# Antibody variants against a bacterial mannose-6-phosphate isomerase domain protein

The target is a bacterial protein containing a mannose-6-phosphate isomerase type II C-terminal domain. The site considered here consists mainly of loops and strands, and combines arginines and a histidine with several aspartates and small hydrophobic patches.

Target sequence: MANRVERPWGWFENLGSGDGYQVKRLCIHAGQRISLQRHRHRLEHWVVVAGDGELECDGERIAAAPGTTLLVPCGAIHRASAGPSDLLIVEVQRGDLLSEDDIERLADDYQRAPQP

The binder is an antibody Fv with a heavy chain (HC) and a light chain (LC).

Starting sequences: VH: DVQLQESGPSLVKPSQTLSLTCSVTGDLIIYEPLSWIRKFPGNRLEYMGYVSYGGSTIYNPSLKSRISITRDTSKNQYYLDLNSVTTEDTATYYCANGGLEYWGQGTLVTVSA VL: DIVLTQSPATLSVTPGNSVSLSCRASQSVKVYLHWYQQKSHESPRLLIKYASKRESGIPSRFRGRGRGTRFRLSINSVETEDFGMYFCQQDRIFPDTFGGGTKLEIK

The two are predicted to dock like this:
């Protein structure tokens, strides 16, 4: 697993990349969630491939189950939360500069977001 | 190809609401937020906020509850409302895409009694 | 808010000479610093994104460099159409902010 990156909520890994895109796999451990966040310089296409939970984008909440998809536009406020099992998401990021430095965290269970 | 154009009144009285429309032609806006920026006399630029494709709004804290950005997807139009204006709100107002790559021509709004 | 300080405020140059414009951020914006040109009665025109990536159609005499807190825009062999205002802008940390501008004028 050459590109797996550990995070407090689980991990992600790069599956491939090319000009203007990057493909990642995320695992959100049971009961965990990524930060409520936005990113200004990319959009994301999410596909849930395993597990259960909830996806949120721009105030809309949908149940996450295998086959659930979600488009996360640039600048949209979003979050993914795992239910009682690990939530596995494959995402395609599209943008001119694809970097984790683009993440702005609005709320975070692990104190990585600026306090209001 | 994307084109943006601001429209609205050029003169607004103090305490009133400044209301502008941004009309967009082209396909870029489908997945991008729409931003509003203003340029004050003296060449100071201020980013006012954006509305995302999904309708979330993010506003500059300096404008607090005075600002509202909305959209009508059926008309491909975006709206800026700025409440309780003063002469300090006199500026040229621009709409632009999320990356600020495409800007409208700008519209000067003067706030004067 | 992140303060972007541009210097000099005005830069007088004879066409054919080269110039360098500075933009300093009050805290790191990594590479999320962009350069715009604005001529009288026109909208801002994006020149450089992400500190150094020249936009399509921008002449190669425009070059950007820097990261973190210190950025420069260079114009090699200034041409008469280059005179006007130049702004830096950051969008790493909301709200986005702009520098105060550098006026490039004929000497």
């Amino acid at each position: 697993m050459a590109n797996r990156v550990e995070r407090p909520w689980g991990w992600f890994e790069n599956l491939g990349s090319g000009d203007g895109y990057q493909v990642k796999r995320l695992c959100i451990h049971a009961g965990q969630r990524i930060s409520l966040q936005r990113h200004r310089h990319r959009l994301e296409h999410w596909v849930v491939v395993a597990g259960d939970g909830e996806l949120e984008c721009d105030g809309e909440r949908i149940a996450a189950a295998p086959g659930t998809t979600l488009l996360v536009p640039c600048g949209a406020i979003h979050r993914a939360s795992a239910g009682p099992s690990d939530l596995l998401i494959v995402e395609v990021q599209r943008g001119d500069l694809l970097s984790e430095d683009d993440i702005e965290r609005l709320a975070d269970d692990y104190q990585r977001a600026p306090q209001p | 190809d994307v084109q943006l154009q601001e429209s609205g009144p050029s003169l607004v009285k103090p305490s009133q609401t400044l209301s502008l429309t941004c009309s967009v032609t082209g396909d870029l806006i489908i997945y991008e937020p729409l931003s509003w920026i203003r340029k004050f006399p003296g060449n100071r630029l201020e980013y006012m906020g954006y509305v995302s494709y999904g309708g979330s709004t993010i506003y500059n804290p300096s404008l607090k509850s005075r600002i509202s950005i909305t959209r009508d997807t059926s008309k491909n139009q975006y709206y800026l409302d700025l409440n309780s204006v003063t002469t300090e709100d006199t500026a040229t107002y621009y709409c632009a895409n999320g990356g600020l790559e495409y800007w409208g021509q700008g519209t000067l709004v003067t706030v004067s009694a | 808010d992140i303060v972007l300080t541009q210097s000099p405020a005005t830069l007088s140059v004879t066409p054919g000479n080269s110039v360098s414009l500075s933009c300093r951020a009050s805290q790191s914006v990594k590479v999320y610093l962009h350069w715009y040109q604005q001529k009288s009665h026109e909208s801002p025109r994006l020149l450089i994104k992400y500190a150094s990536k020249r936009e399509s159609g921008i002449p190669s005499r425009f070059r950007g460099r820097g990261r973190g807190t210190r950025f420069r825009l260079s114009i090699n062999s200034v041409e008469t159409e280059d005179f006007g205002m130049y702004f830096c802008q950051q969008d790493r940390i909301f709200p986005d902010t702009f520098g105060g501008g550098t006026k490039l004028e004929i000497k």

Numbering is sequential along each chain, and binder residues carry the prefix HC or LC. At the start, the heavy chain meets target R38, R40, D58 and parts of the stretch from L71 to I77, while the light chain meets target R40, H41, L97, D101 and D102. Each variant is made from the best design so far and compared with it. All structures and effects are computed, and none has been measured experimentally.

## 1. HC S52T with LC Y32I/D91Y/F94S

Combining HC S52T with LC Y32I/D91Y/F94S is predicted to be strongly deleterious. In the starting design, HC S52 hydrogen-bonds to target D58 and LC D91 to target H41. LC Y32 lies against target H41, L97, D101 and D102, whereas LC F94 only grazes the surface. The variant has no reliable bound structure. Disturbing two partners of target H41 is a plausible cause, but no change can be singled out.

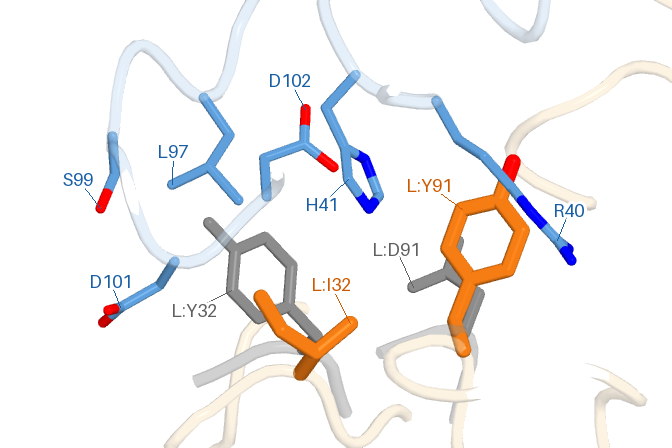
LC Y32I/D91Y, with old side chains in gray, new ones in orange and target R40, H41, L97, S99, D101 and D102 in blue. Here and below, any dashes link polar atoms that lie close in one sampled model; the description keeps to bonds found in a majority of the models.

## 2. HC Y50T with LC Y50W/K53Y/D96W

With HC Y50T and LC Y50W/K53Y/D96W, predicted binding is greatly reduced. HC Y50 originally rests on target R40 and G75, LC Y50 on target H41 and L97, and LC D96 forms a salt bridge with target R40. LC K53 is peripheral. The model cannot place this variant with confidence, perhaps because it removes a charge pair, shrinks one aromatic residue and enlarges another all at once.

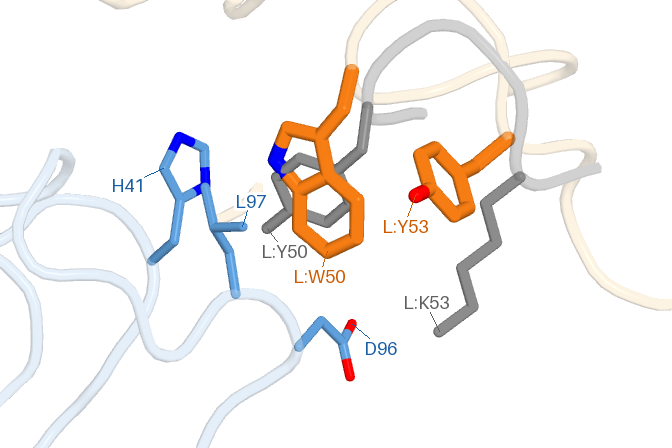
LC Y50W/K53Y beside target H41, D96 and L97.

## 3. LC Y32K

The single change LC Y32K is predicted to weaken binding sharply. This CDR-L1 tyrosine spans target H41, L97, D101 and D102. Lysine could in principle pair with the aspartates, but no dependable complex emerges. A broad ring probably serves this mixed surface better than a flexible, charged chain.

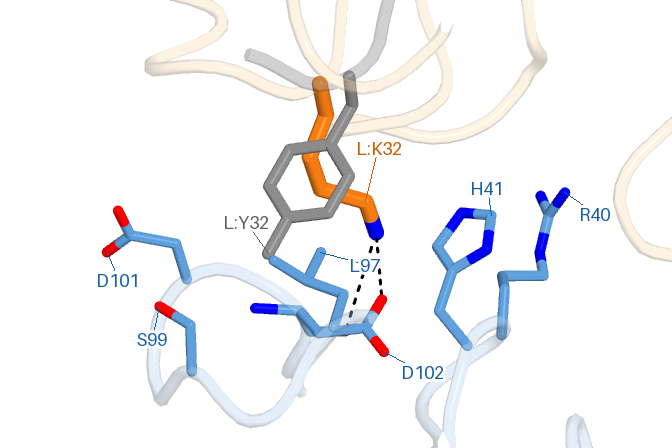
LC Y32K among target R40, H41, L97, S99, D101 and D102.

## 4. HC Y50R

HC Y50R makes the antibody far less likely to bind, by the model. The CDR-H2 tyrosine lies against target R40 and G75 and hydrogen-bonds to the latter's backbone. The new contacts are uncertain, but arginine would remove the ring and bring positive charge close to target R38 and R40, where repulsion is likely.

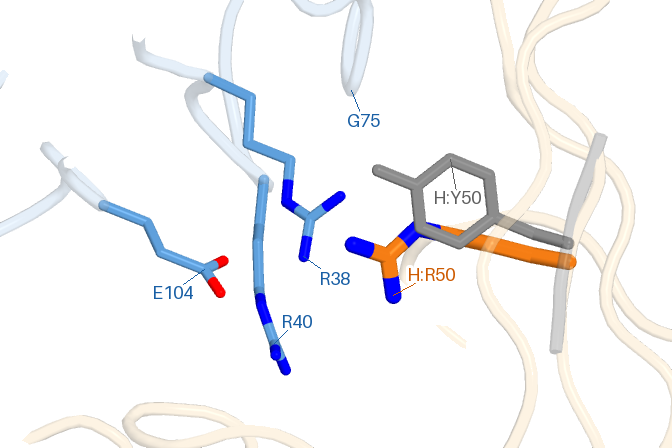
HC Y50R with target R38, R40, G75 and E104.

## 5. HC S56T with LC Y50V/R92L/F94S

Together, HC S56T and LC Y50V/R92L/F94S are predicted to be very harmful. Beforehand, hydrogen bonds join HC S56 to target D58, LC Y50 to target H41, and LC R92 to the backbone of target D101. Threonine keeps a hydroxyl, but valine and leucine side chains cannot form such bonds. Their loss may matter more than that of the marginal LC F94, although there is no trustworthy structure to inspect.

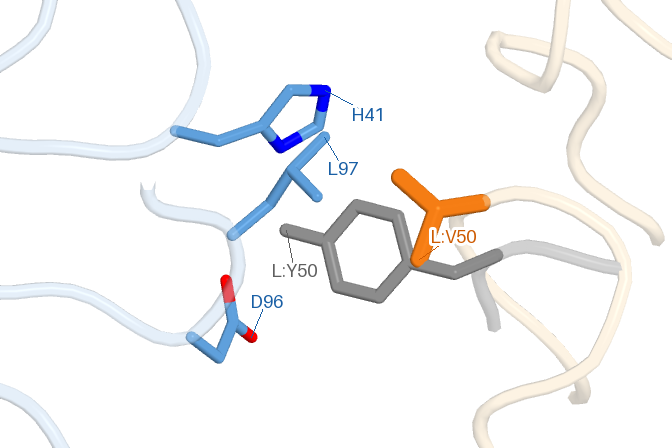
LC Y50V near target H41, D96 and L97.

## 6. HC Y50F/S56T with LC V31M/F94S

For HC Y50F/S56T with LC V31M/F94S, predicted binding is much reduced. Phenylalanine lacks the hydroxyl that HC Y50 offers the backbone of target G75, and threonine adds a methyl group beside target D58. LC V31 and LC F94 had only glancing contacts. The binding mode is unresolved, so the loss cannot be assigned to any one of these changes.

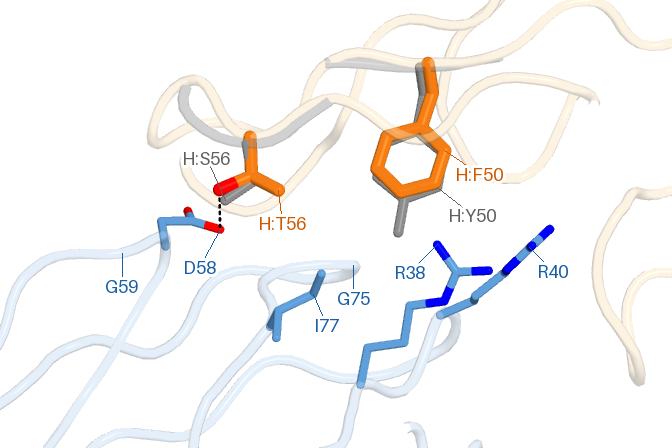
HC Y50F/S56T with target R38, R40, D58, G59, G75 and I77.

## 7. LC D96T

On its own, LC D96T is predicted to be highly deleterious. The CDR-L3 aspartate forms a salt bridge with target R40, which neutral threonine cannot reproduce, and the model finds no convincing complex. This suggests that the arginine needs a countercharge when the antibody covers it.

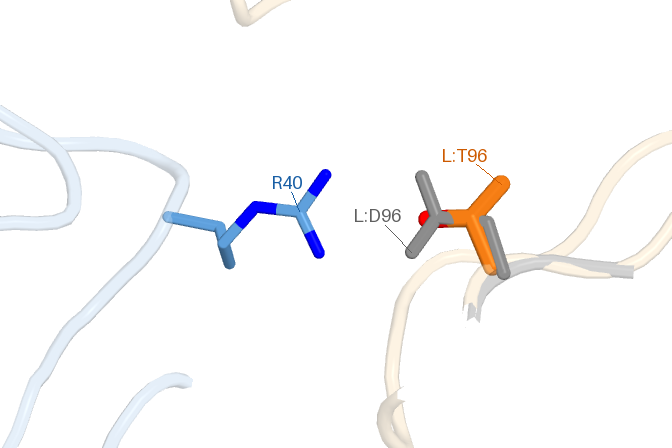
LC D96T, laid onto the earlier design's pose, beside target R40.

## 8. LC D96E

LC D96E is predicted to weaken binding, though less severely than threonine. Glutamate retains the charge that pairs with target R40 but is longer by a methylene group. Its placement is uncertain, yet the two substitutions together suggest that both charge and reach matter.

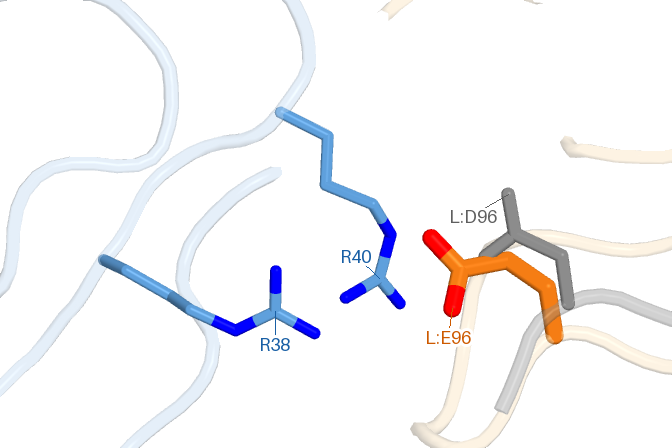
LC D96E with target R38 and R40.

## 9. HC S52A

By the model, HC S52A is less likely to bind. Alanine removes the CDR-H2 hydroxyl that hydrogen-bonds to target D58, and the variant has no well-defined bound position. Since no bulk is added, the missing bond is the simplest explanation. The starting design remains the best design so far.

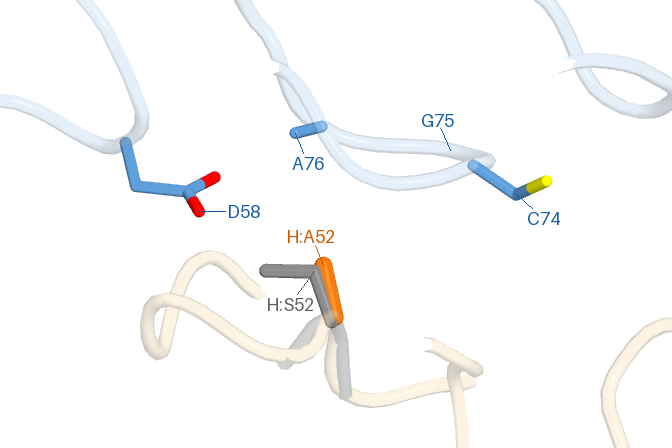
HC S52A near target D58, C74, G75 and A76.

## 10. HC I58F

HC I58F is predicted to be beneficial. Isoleucine at this CDR-H2 position sits against target R38 and I77, and phenylalanine keeps the same partners. The gain may come from a better fit, since a flat aromatic ring is well suited to lying along an arginine side chain. The change is carried forward.

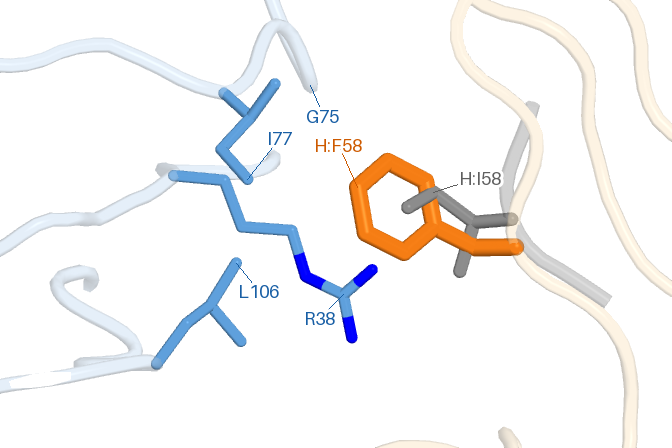
HC I58F with target R38, G75, I77 and L106.

## 11. HC I30T/Y50E with LC D91Y/D96E

Adding HC I30T/Y50E and LC D91Y/D96E is predicted to weaken binding greatly. HC I30 has no stable contact, but HC Y50 hydrogen-bonds to both target R38 and the G75 backbone in the best design so far. Glutamate there might complement the nearby arginines, yet it sacrifices the ring. The light-chain changes also alter partners of target H41 and R40. No reliable structure results, and only LC D96E has been tested alone.

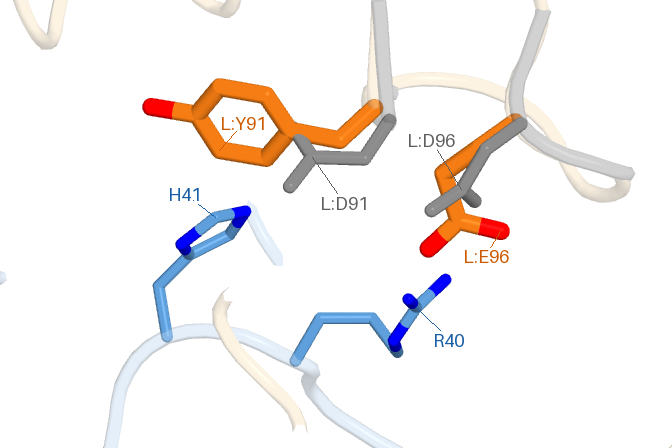
LC D91Y/D96E, superimposed on the earlier design's pose, with target R40 and H41.

## 12. LC Y50T

Predicted binding is sharply reduced by LC Y50T. This CDR-L2 tyrosine hydrogen-bonds to target H41 and covers both that histidine and target L97. The new arrangement is uncertain, but threonine is probably too short to do either job despite its hydroxyl. Tryptophan and valine also fared poorly in combinations, consistent with a preference for tyrosine.

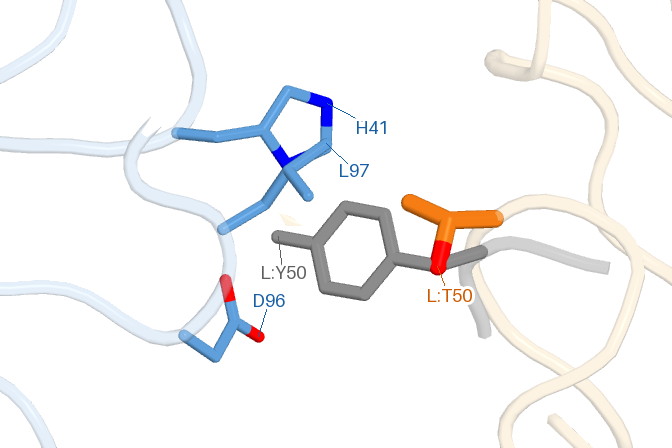
LC Y50T beside target H41, D96 and L97.

## 13. HC Y31A/Y53V/F58M/G98F

The variant HC Y31A/Y53V/F58M/G98F is predicted to be harmful. HC A31 still touches target L71 and P73, but HC V53 loses the contact with P73, and HC M58 keeps target R38 while losing I77. HC F98 reaches target R40, C74 and G75, where glycine only brushed R40. Elsewhere, HC Y50 no longer lies against target R40, nor LC Y32 against target D102. The losses appear to outweigh the added packing, though their separate effects are unknown.

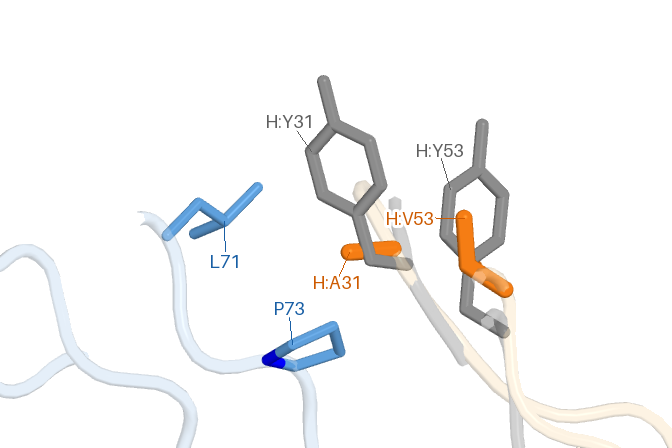
HC Y31A/Y53V with target L71 and P73.

## 14. HC Y53Q

HC Y53Q is predicted to be strongly deleterious. The CDR-H2 tyrosine rests on target P73, a commonly favorable pairing of rings, and with glutamine the model settles on no clear complex. The preceding variant, with valine here, suffered less, which may indicate that polarity adds to the cost of losing the ring. Its other changes make that comparison tentative.

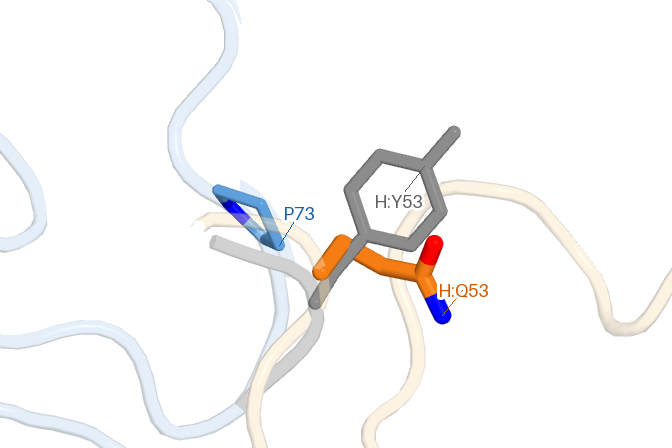
HC Y53Q beside target P73.

## 15. HC Y50K with LC Y32F/K49N/D96N

An antibody carrying HC Y50K and LC Y32F/K49N/D96N is much less likely to bind, by the model. Lysine replaces the tyrosine beside target R38 and R40, while asparagine removes the countercharge to R40. LC Y32 also loses its hydroxyl, and framework residue LC K49, at the edge of target D96, its charge. The complex is poorly defined, but the earlier single changes at HC Y50 and LC D96 make those positions likely contributors.

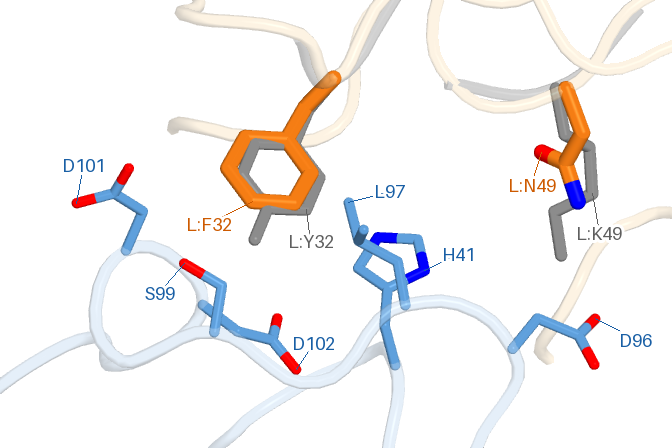
LC Y32F/K49N, laid onto the earlier design's pose, with target H41, D96, L97, S99, D101 and D102.

## 16. HC G99L

HC G99L is predicted to strengthen binding. The CDR-H3 glycine has no persistent contact, whereas leucine reaches target H41 and plausibly fills unused space beside it. Elsewhere, HC S56 now touches target I77, and LC K49 lies against target D96 and forms a salt bridge with it. Some of the gain may therefore reflect a closer seating of both chains. The change is retained alongside HC I58F.

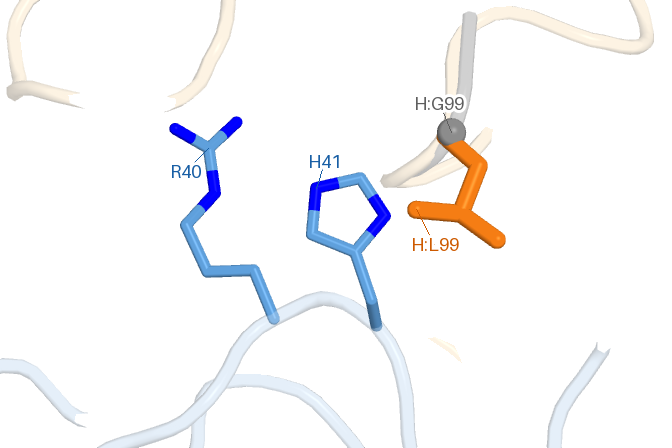
HC G99L with target R40 and H41.

## 17. HC I29L with LC K53R/E55V/F94L

With HC I29L and LC K53R/E55V/F94L, predicted binding is improved. LC R53 keeps the hydrogen bond that lysine by now makes to the backbone of target D96. LC L94 rests on target R40, where phenylalanine rested on R38. HC position 29 and LC position 55 make no lasting contact before or after.

New hydrogen bonds join HC S56 to the backbone of target I77, and the HC G98 backbone to target R40. Meanwhile, HC F58 loses its packing with target I77, as does LC K49 with target D96, although that salt bridge persists. No single change can be credited, and all are kept.

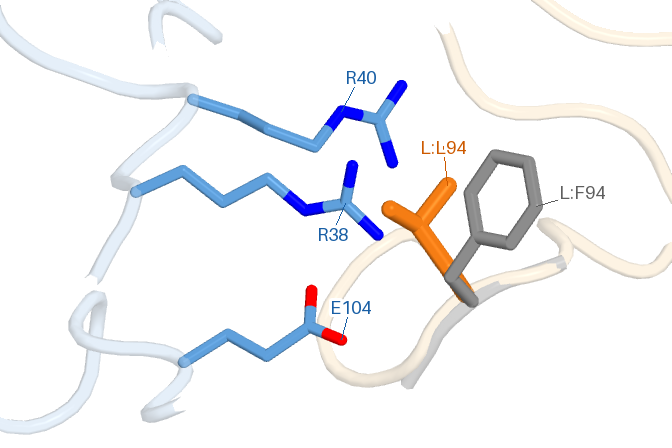
LC F94L near target R38, R40 and E104.

## The resulting design

The best design overall is variant 17, carrying HC I29L/I58F/G99L and LC K53R/E55V/F94L. Its predicted binding is greatly improved over the start, and its interface is modelled with moderate confidence.

Final sequences: VH: DVQLQESGPSLVKPSQTLSLTCSVTGDLLIYEPLSWIRKFPGNRLEYMGYVSYGGSTFYNPSLKSRISITRDTSKNQYYLDLNSVTTEDTATYYCANGLLEYWGQGTLVTVSA VL: DIVLTQSPATLSVTPGNSVSLSCRASQSVKVYLHWYQQKSHESPRLLIKYASRRVSGIPSRFRGRGRGTRFRLSINSVETEDFGMYFCQQDRILPDTFGGGTKLEIK

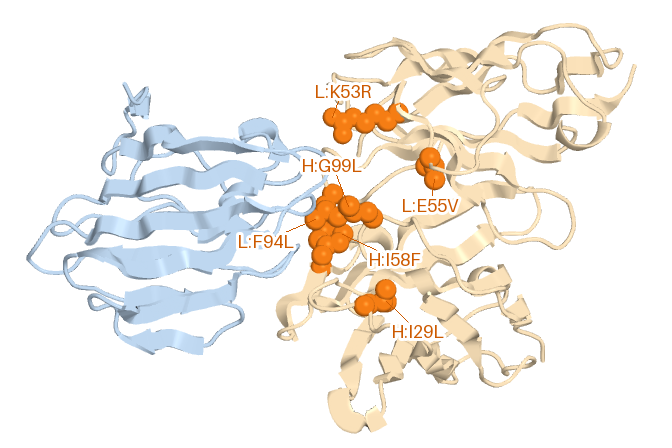
The whole final complex, with the target in pale blue, the binder in pale orange and side chains that differ from the start as orange spheres.

## What the target asks of a binder

The predictions favor tyrosine at HC 50 beside target R38 and G75, at HC 53 on target P73, and at LC 32 and LC 50 around target H41 and L97. They also favor a short acidic side chain at LC 96 for target R40 and a small hydroxyl-bearing one at HC 52 for target D58. LC D91, a partner of target H41, is probably worth keeping, although it is changed only in combinations.

Predicted gains come from an aromatic ring at HC 58 against target R38 and a leucine at HC 99 against target H41. The remaining retained changes are supported only as a group.

The predictions argue against exchanging those tyrosines for charged or smaller polar residues, placing positive charge near target R38 and R40, and neutralizing or lengthening LC D96. They favor preserving the aromatic and polar core while adding hydrophobic contact around it.